# Designing a minibinder against a GxxExxY protein

The starting design is a helical minibinder of 65 residues, modelled against a GxxExxY protein from Candidatus Berkelbacteria, or possibly one domain of it.

Target: MHNINKLSFRLIGLIYLVYNRLQYGHKEKIYQQAFEQLLLKEKNCYYKELYCPIKFEEKVVGRYYLDFLIDKKIVVELKVADDIYPKHIKQVLNYLKARSIKLGLIFAVSKDSVKIKRLINT

Starting design: MTLEELLEKMKTADSEERMKLVKEYLIESDIDDIEIVNKALFYAQIGDIEKLKEVVEKYLESKKQ

The predicted pose of the binder on its target:
């Protein structure tokens, strides 16, 4: 329990480091790649491109991929957007529940700030 | 794209391109099993072409009859 909160704060620090070094104005993939380089430097275990099928009547009708699962404990989603919308929150919450992951972090990079949403599965 | 073509292209691709190629292949091949897709994407992430081949071939063989 304490380890997940420490990891959460560290990941928030990493995203601020990315934002401060790169500034606003890049495609979303650029921020994701920079964040991944920091994960490699910190030697975190991570999975990227988390597969999220959307099914209708047993058929896959859509696919999305969440950015990262870090140390099998925290899902991280990075966005270039002015705000964090309910549909983004629901996508991450659905994954947390389906995979029994306790914590998710959504980071929205905008011109003047980084918005952060913590999502807890309970 | 065939599995052989995918594996060959992955030999000279970086992690990002390997992930892209694997997604395209899995979609074209109607491979949507969550555990299989997750394993294939992880092996693409780390560049383990041999294990990627193994997981896809084993899955395709299991769908045969």
């Amino acid at each position: 329990m304490h380890n997940i909160n420490k990891l959460s704060f560290r990941l928030i620090g990493l995203i601020y480091l990315v934002y401060n070094r790169l500034q606003y104005g890049h495609k979303e993939k650029i921020y994701q790649q920079a964040f991944e380089q920091l994960l490699l430097k910190e030697k975190n275990c991570y999975y990227k491109e988390l597969y999220c099928p959307i099914k209708f009547e047993e058929k896959v009708v859509g696919r999305y991929y969440l950015d990262f699962l870090i140390d099998k404990k925290i899902v991280v989603e990075l966005k270039v957007a002015d705000d964090i919308y309910p549909k983004h929150i629901k996508q991450v919450l659905n994954y947390l529940k389906a995979r029994s992951i306790k914590l998710g972090l959504i980071f929205a990079v905008s011109k003047d700030s980084v918005k952060i949403k913590r999502l807890i599965n309970t | 794209m065939t599995l052989e073509e995918l594996l060959e292209k992955m030999k000279t691709a970086d992690s990002e391109e390997r992930m892209k190629l694997v997604k395209e292949y899995l979609i074209e091949s109607d491979i949507d099993d969550i555990e299989i897709v997750n394993k294939a994407l992880f092996y693409a992430q780390i560049g383990d072409i041999e294990k990627l081949k193994e997981v896809v071939e084993k899955y395709l063989e299991s769908k045969k009859q």

The binder's second and third helices lie mainly against the target's strands. From helix 2, Ser15, Met19 and Lys23 meet the target's Lys48, Glu49 and Tyr65, and Ile27 rests on its Arg63. Asp32, in the connecting loop, touches the target's Val60. Helix 3 sets Ile34, Val37, Leu41 and Phe42 against the target's Tyr47, Tyr51, Pro53 and Tyr65, pairs Glu35 with its Arg99, and hydrogen-bonds to its backbone through Gln45.

All structures and binding effects here are computed, not measured. Each mutant is made from and compared with the current lead, the best design so far.

## Helix 2 and the target's strands

Is E16I expected to increase the binder's affinity for the target?

Prediction: No, a decrease is expected. The binder's Glu16 only grazes the target's Lys29 and Gln33, and Ile16 grazes just Gln33. Binder Asn38 gains packing on target Tyr51, but a greasy side chain probably suits this polar rim less well than an acid near a lysine. The starting design remains the current lead.

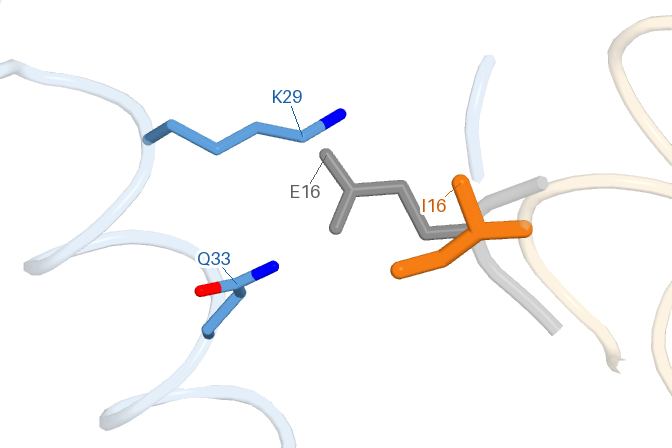
E16I beside target Lys29 and Gln33, with the old side chain gray, the new one orange and target residues blue. The close-ups each come from a single predicted structure, whose polar contacts are dashed; the description keeps to bonds found in a majority of the models.

What is the effect of M19Q on binding?

Prediction: Negative, and strongly so. Met19 in helix 2 packs on the target's Lys48 and Glu49, whereas the glutamine mutant cannot be placed reliably. Those charged residues have hydrocarbon stems, which probably make a better bed for a nonpolar side chain than for an amide.

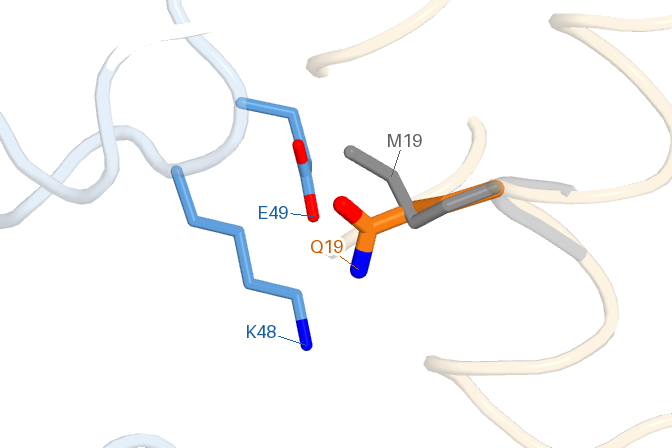
M19Q laid onto the earlier pose, with target Lys48 and Glu49.

Suppose Q45S is introduced. What happens to binding?

Prediction: Binding decreases sharply, and no dependable complex emerges. Gln45 in helix 3 hydrogen-bonds to the backbone of target Tyr46 and Lys48 while packing on Tyr47 and Lys48. Serine can also form hydrogen bonds, but is probably too short to reach the strand.

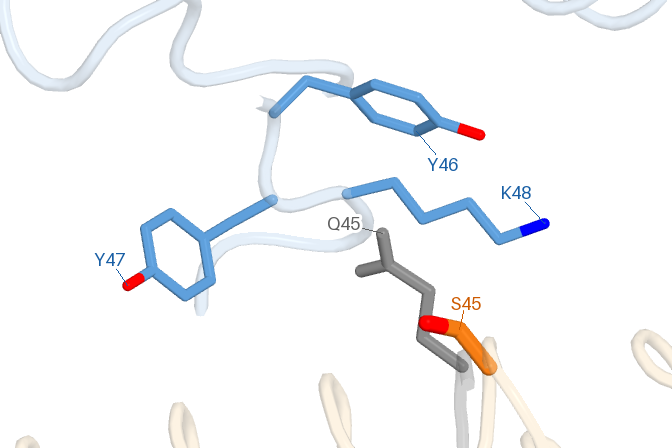
Q45S with target Tyr46, Tyr47 and Lys48.

Good or bad for binding: I27Q?

Prediction: Very bad. Ile27 in helix 2 leans on the target's Arg63, and with glutamine there the binder's placement becomes uncertain. An amide may cover the arginine's stem less well, though there are no trustworthy new contacts to confirm this.

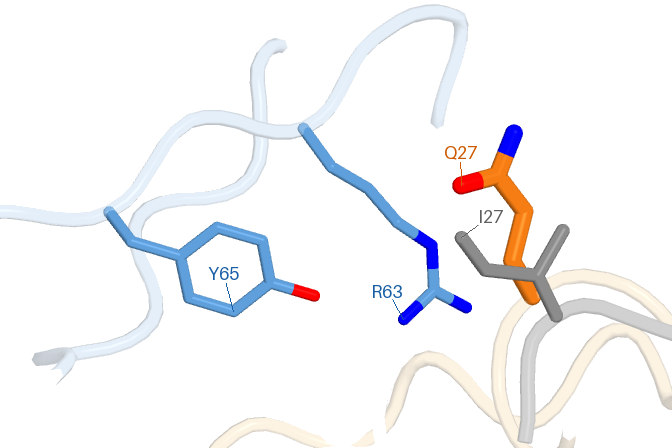
I27Q with target Arg63 and Tyr65.

If K23R were made, would the result be a stronger or weaker binder?

Prediction: Much weaker, with no settled binding mode. The binder's Lys23 packs on target Glu49 and Tyr65 and forms a salt bridge with Glu49. Arginine keeps the charge, so its longer reach and broad, flat tip are the likelier problem.

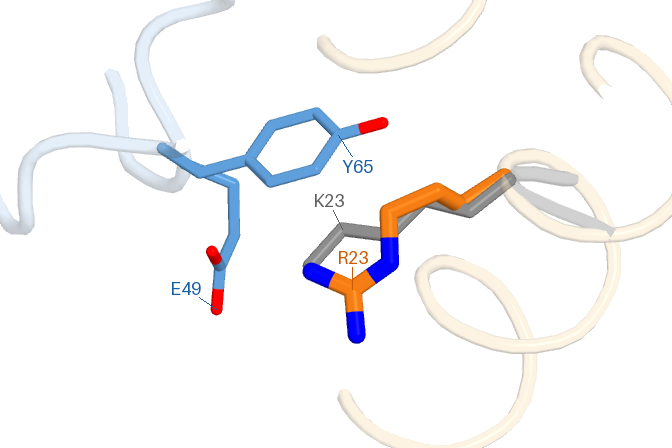
K23R laid onto the earlier pose, with target Glu49 and Tyr65.

Does S15K+I27K+I31V damage the interface?

Prediction: No, it likely benefits binding. In helix 2, Ser15 hydrogen-bonds to target Lys48, while its replacement, Lys15, forms a salt bridge with target Glu36 and a hydrogen bond to Tyr46. Lys27 packs on target Arg63 as isoleucine does, presumably through its long hydrocarbon stem. In the loop, Ile31 has no lasting contact, but Val31 makes a backbone hydrogen bond with Arg63.

Binder Asp32 also gains a backbone hydrogen bond with target Tyr51, while Lys23 loses its packing on Glu49. No single mutation can be credited, and all three pass into the current lead.

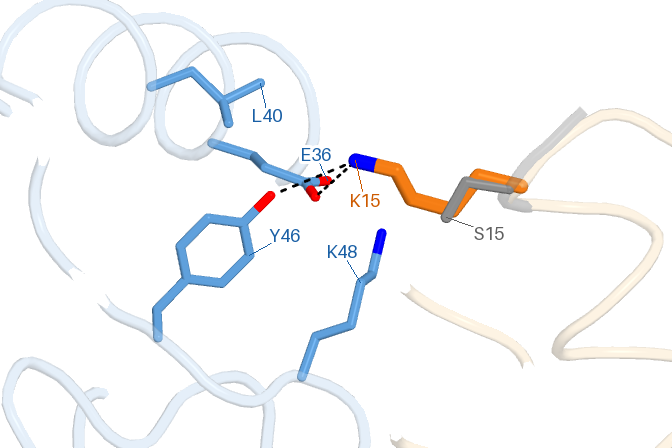
S15K with target Glu36, Leu40, Tyr46 and Lys48.

Is M19I expected to increase affinity?

Prediction: Yes, an increase is expected. Ile19 packs on target Lys48 and Glu49, just as methionine does. Binder Asn38 gains packing on target Tyr51, while Leu41 loses contact with Glu49 and Gln45 loses its bond to the Tyr46 backbone. These shifts do not clearly explain the gain; isoleucine may supply the nonpolar surface that glutamine lacks, in a stiffer form than methionine. M19I is carried forward.

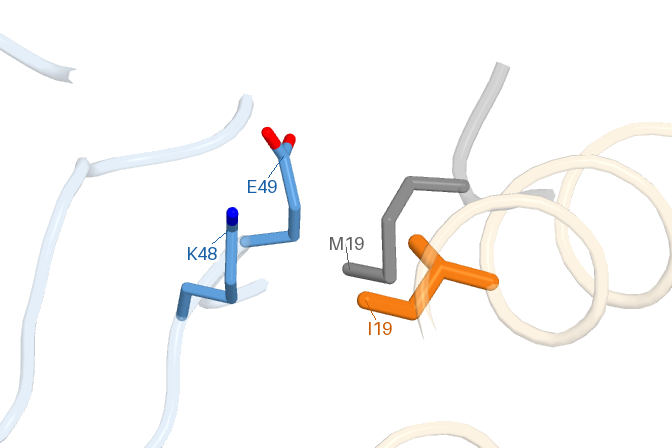
M19I with target Lys48 and Glu49.

## Helix 3 and the target's tyrosines

How does Q45N affect binding?

Prediction: Negatively, by a wide margin. In the current lead, Gln45 packs on target Tyr47 and Lys48 and bonds to the Lys48 backbone. The asparagine mutant finds no convincing position on the target. It keeps the amide but is one carbon shorter, which suggests that reach matters.

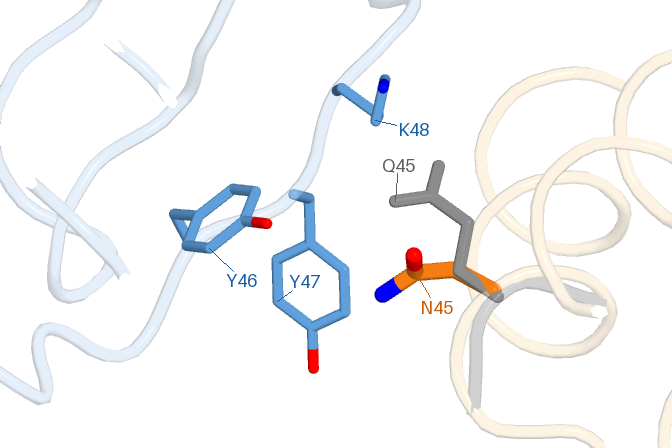
Q45N laid onto the earlier pose, with target Tyr46, Tyr47 and Lys48.

What happens to binding when V37Y+N38Y+L41D is introduced?

Prediction: Binding decreases greatly, and the complex is no longer well defined. Val37 and Asn38 both pack on target Tyr51, with Asn38 also bonding to its backbone, and Leu41 packs on target Tyr65. The new rings may crowd the site and remove that bond, while aspartate puts a charge where leucine meets an aromatic surface. The blame cannot be apportioned.

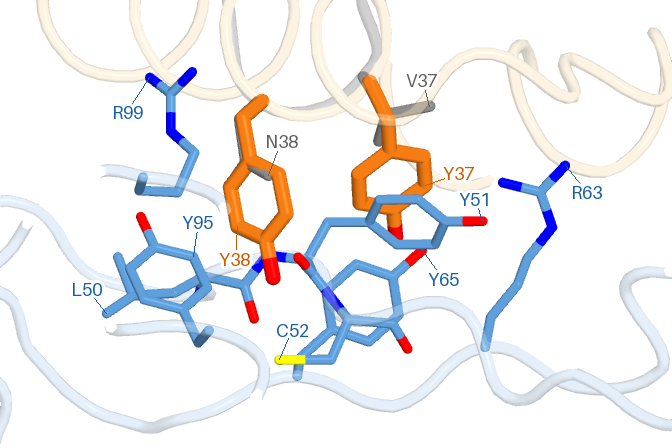
V37Y and N38Y laid onto the earlier pose, with target Leu50, Tyr51, Cys52, Arg63, Tyr65, Tyr95 and Arg99.

Is V37E good or bad for binding?

Prediction: Very bad. Valine's packing on target Tyr51 gives way to an unreliable fit for the whole binder. Although target Arg63 is nearby, glutamate is probably too long and too costly to strip of water in this spot.

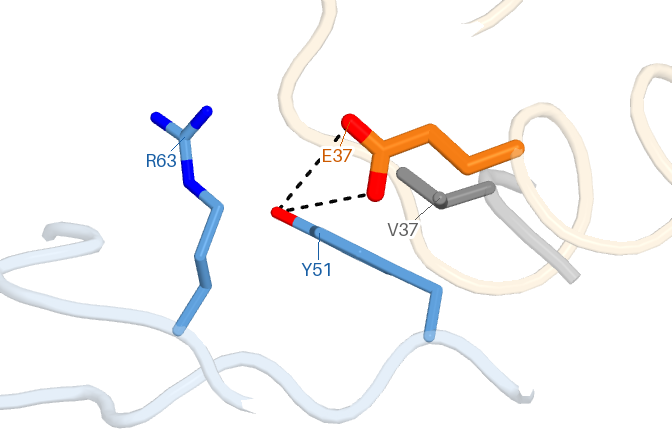
V37E with target Tyr51 and Arg63.

Would F42Q make a stronger or weaker binder?

Prediction: Stronger. Gln42 keeps the packing that phenylalanine has on target Tyr47. Elsewhere, binder Lys23 regains packing on target Glu49, Ile34 meets Ala98, and Glu35 packs on Arg99. A slimmer, neutral side chain may let helix 3 settle closer to the target's helix. F42Q joins the current lead.

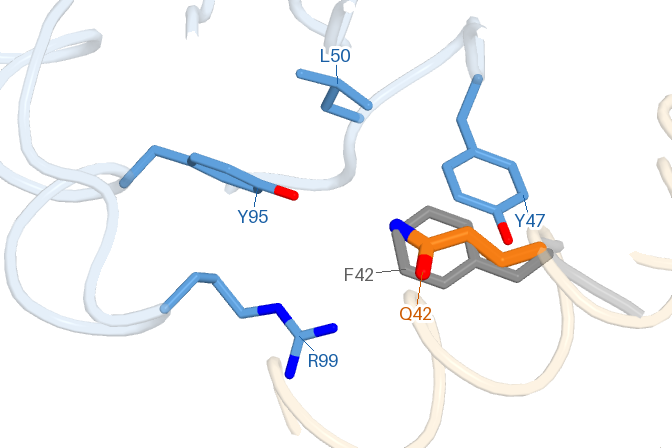
F42Q with target Tyr47, Leu50, Tyr95 and Arg99.

## The loop and the rim

Does L26V harm the interface?

Prediction: Yes, binding likely suffers. Leu26 in helix 2 only brushes target Arg63, and valine brushes Arg63 and Tyr51. The bigger changes are nearby: binder Lys27 leaves Arg63, and Val31 and Asp32 lose their backbone bonds to Arg63 and Tyr51. A new salt bridge from binder Asp30 to Arg63 does not appear to compensate. Leucine may help hold the loop in place, and it stays.

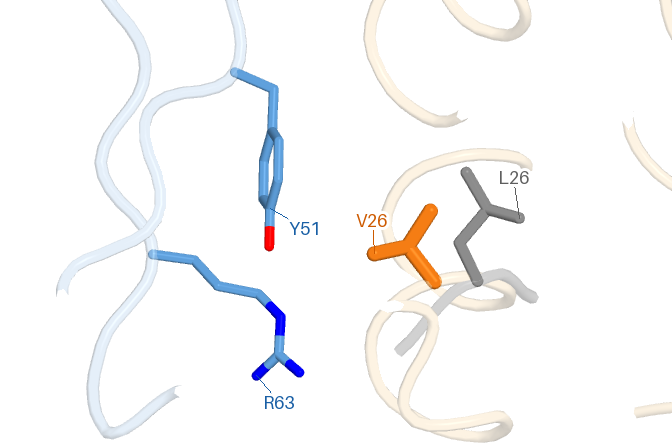
L26V with target Tyr51 and Arg63.

Should K15E be expected to raise affinity?

Prediction: No, a decrease is expected. In the current lead, Lys15 makes only glancing contact with target Glu36, Tyr46 and Lys48. Glu15 forms a salt bridge with Lys48 but lies near the like-charged Glu36, and binder Glu16 loses that same pair of interactions. The new acid thus seems merely to take over from its neighbor. Binder Gln45 regains its bond to the target's Tyr46 backbone and Ile34 loses Ala98, so the cause is not clear-cut.

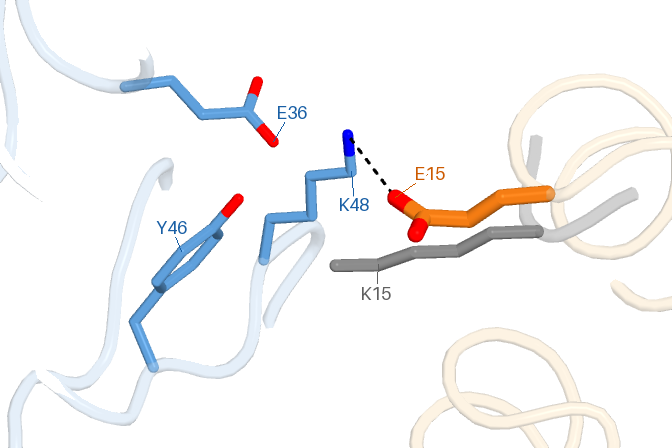
K15E with target Glu36, Tyr46 and Lys48.

What is the effect of D30E?

Prediction: Neutral. Either acid at this loop position only skims target Arg63, so the extra carbon seems to matter little. Binder Lys15 picks up a hydrogen bond to target Tyr46, and the current lead keeps Asp30.

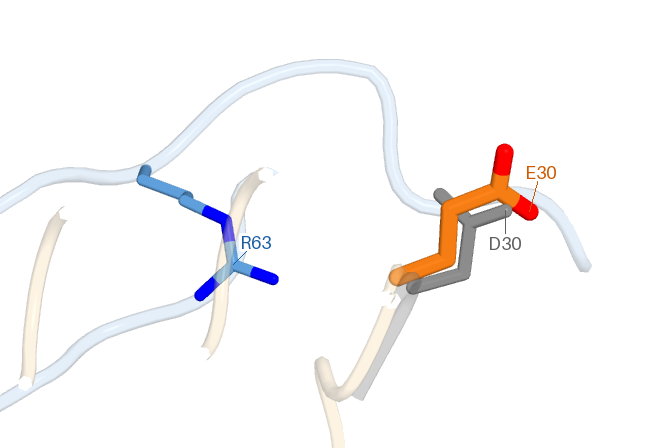
D30E with target Arg63.

## Along the face of helix 3

Suppose Q45I is introduced. How does binding respond?

Prediction: Binding decreases steeply. Ile45 still packs on target Lys48, but loses glutamine's contact with Tyr47 and has no side-chain group to bond to the Lys48 backbone. Binder Ile19, Asp32 and Ile34 also lose contacts with target Lys48, Tyr51 and Ala98, respectively. Lys15 and Glu16 gain salt bridges to target Glu36 and Lys29, though Lys15 also nears the like-charged Lys48. Together with serine and asparagine, this suggests that position 45 needs both length and a polar tip.

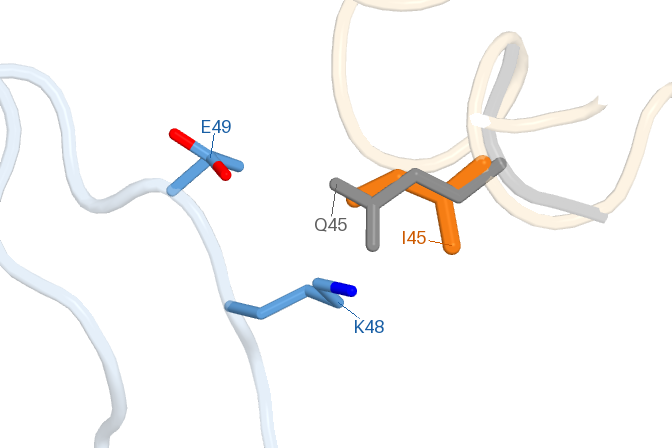
Q45I with target Lys48 and Glu49, the old binder laid onto the new pose.

Good or bad for binding: Q42K?

Prediction: Very bad. Lysine packs on target Tyr47 as glutamine does, but brings a positive charge close to target Arg99, and binder Glu35 loses its packing on that arginine. Repulsion is the likely cause, since both neutral residues tried here fare better. Binder Lys15 gains bonds to target Glu36 and Tyr46 without rescuing the mutant.

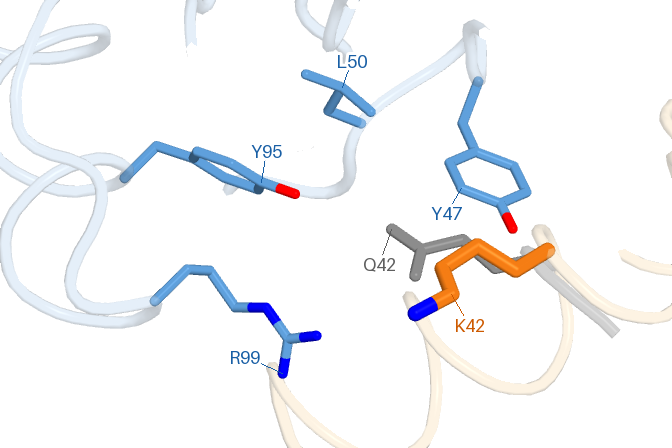
Q42K with target Tyr47, Leu50, Tyr95 and Arg99.

If V37I were made, would the binder be stronger or weaker?

Prediction: Much weaker. Ile37 packs on target Tyr51 as valine does, and binder Ile34 gains contact with that ring. However, binder Lys27 comes off target Arg63, and Asp32 loses both its backbone bond to Tyr51 and its packing on Val60. One extra carbon may wedge the loop away from the target, in keeping with the poor showing of the other larger residues tried here.

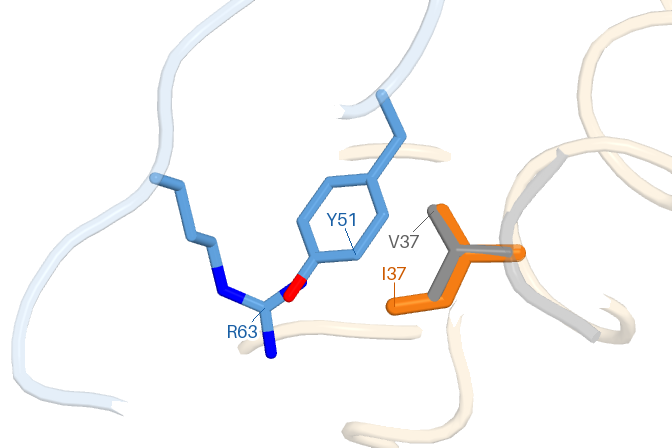
V37I with target Tyr51 and Arg63.

## What the target wants from a binder

The best design overall carries S15K+M19I+I27K+I31V+F42Q. It is predicted to bind far better than the starting design, with a confidently modelled interface.

Final design: MTLEELLEKMKTADKEERIKLVKEYLKESDVDDIEIVNKALQYAQIGDIEKLKEVVEKYLESKKQ

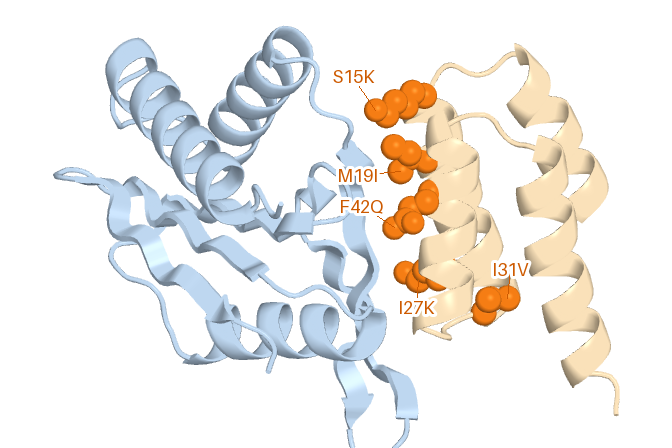
The final complex, with the target pale blue, the binder pale orange and the side chains that differ from the start as orange spheres.

The predictions favor a close fit along the target's strands. In binder helix 2, that means a nonpolar residue at position 19, preferably isoleucine, over target Lys48 and Glu49, and lysine at 23 to pair with Glu49. Position 27 covers target Arg63 with isoleucine or, alongside Lys15 and Val31, with lysine. Leu26 appears to support the loop's backbone bonds to target Arg63 and Tyr51.

In helix 3, they favor a small valine at 37 against target Tyr51, neutral glutamine at 42 on Tyr47, and glutamine at 45 to reach the Lys48 backbone. Binder Ile34, Glu35, Asn38 and Leu41 complete this face, though none is tested alone.

They disfavor glutamine at 19 or 27, arginine at 23, valine at 26, extra bulk at 37, positive charge at 42, and a shorter or nonpolar residue at 45. At the rim, Lys15 and Glu16 fare better than an acid at 15 or isoleucine at 16, while position 30 accepts either acid. Added salt bridges at the edges are not predicted to make up for lost packing and backbone bonds along the strands.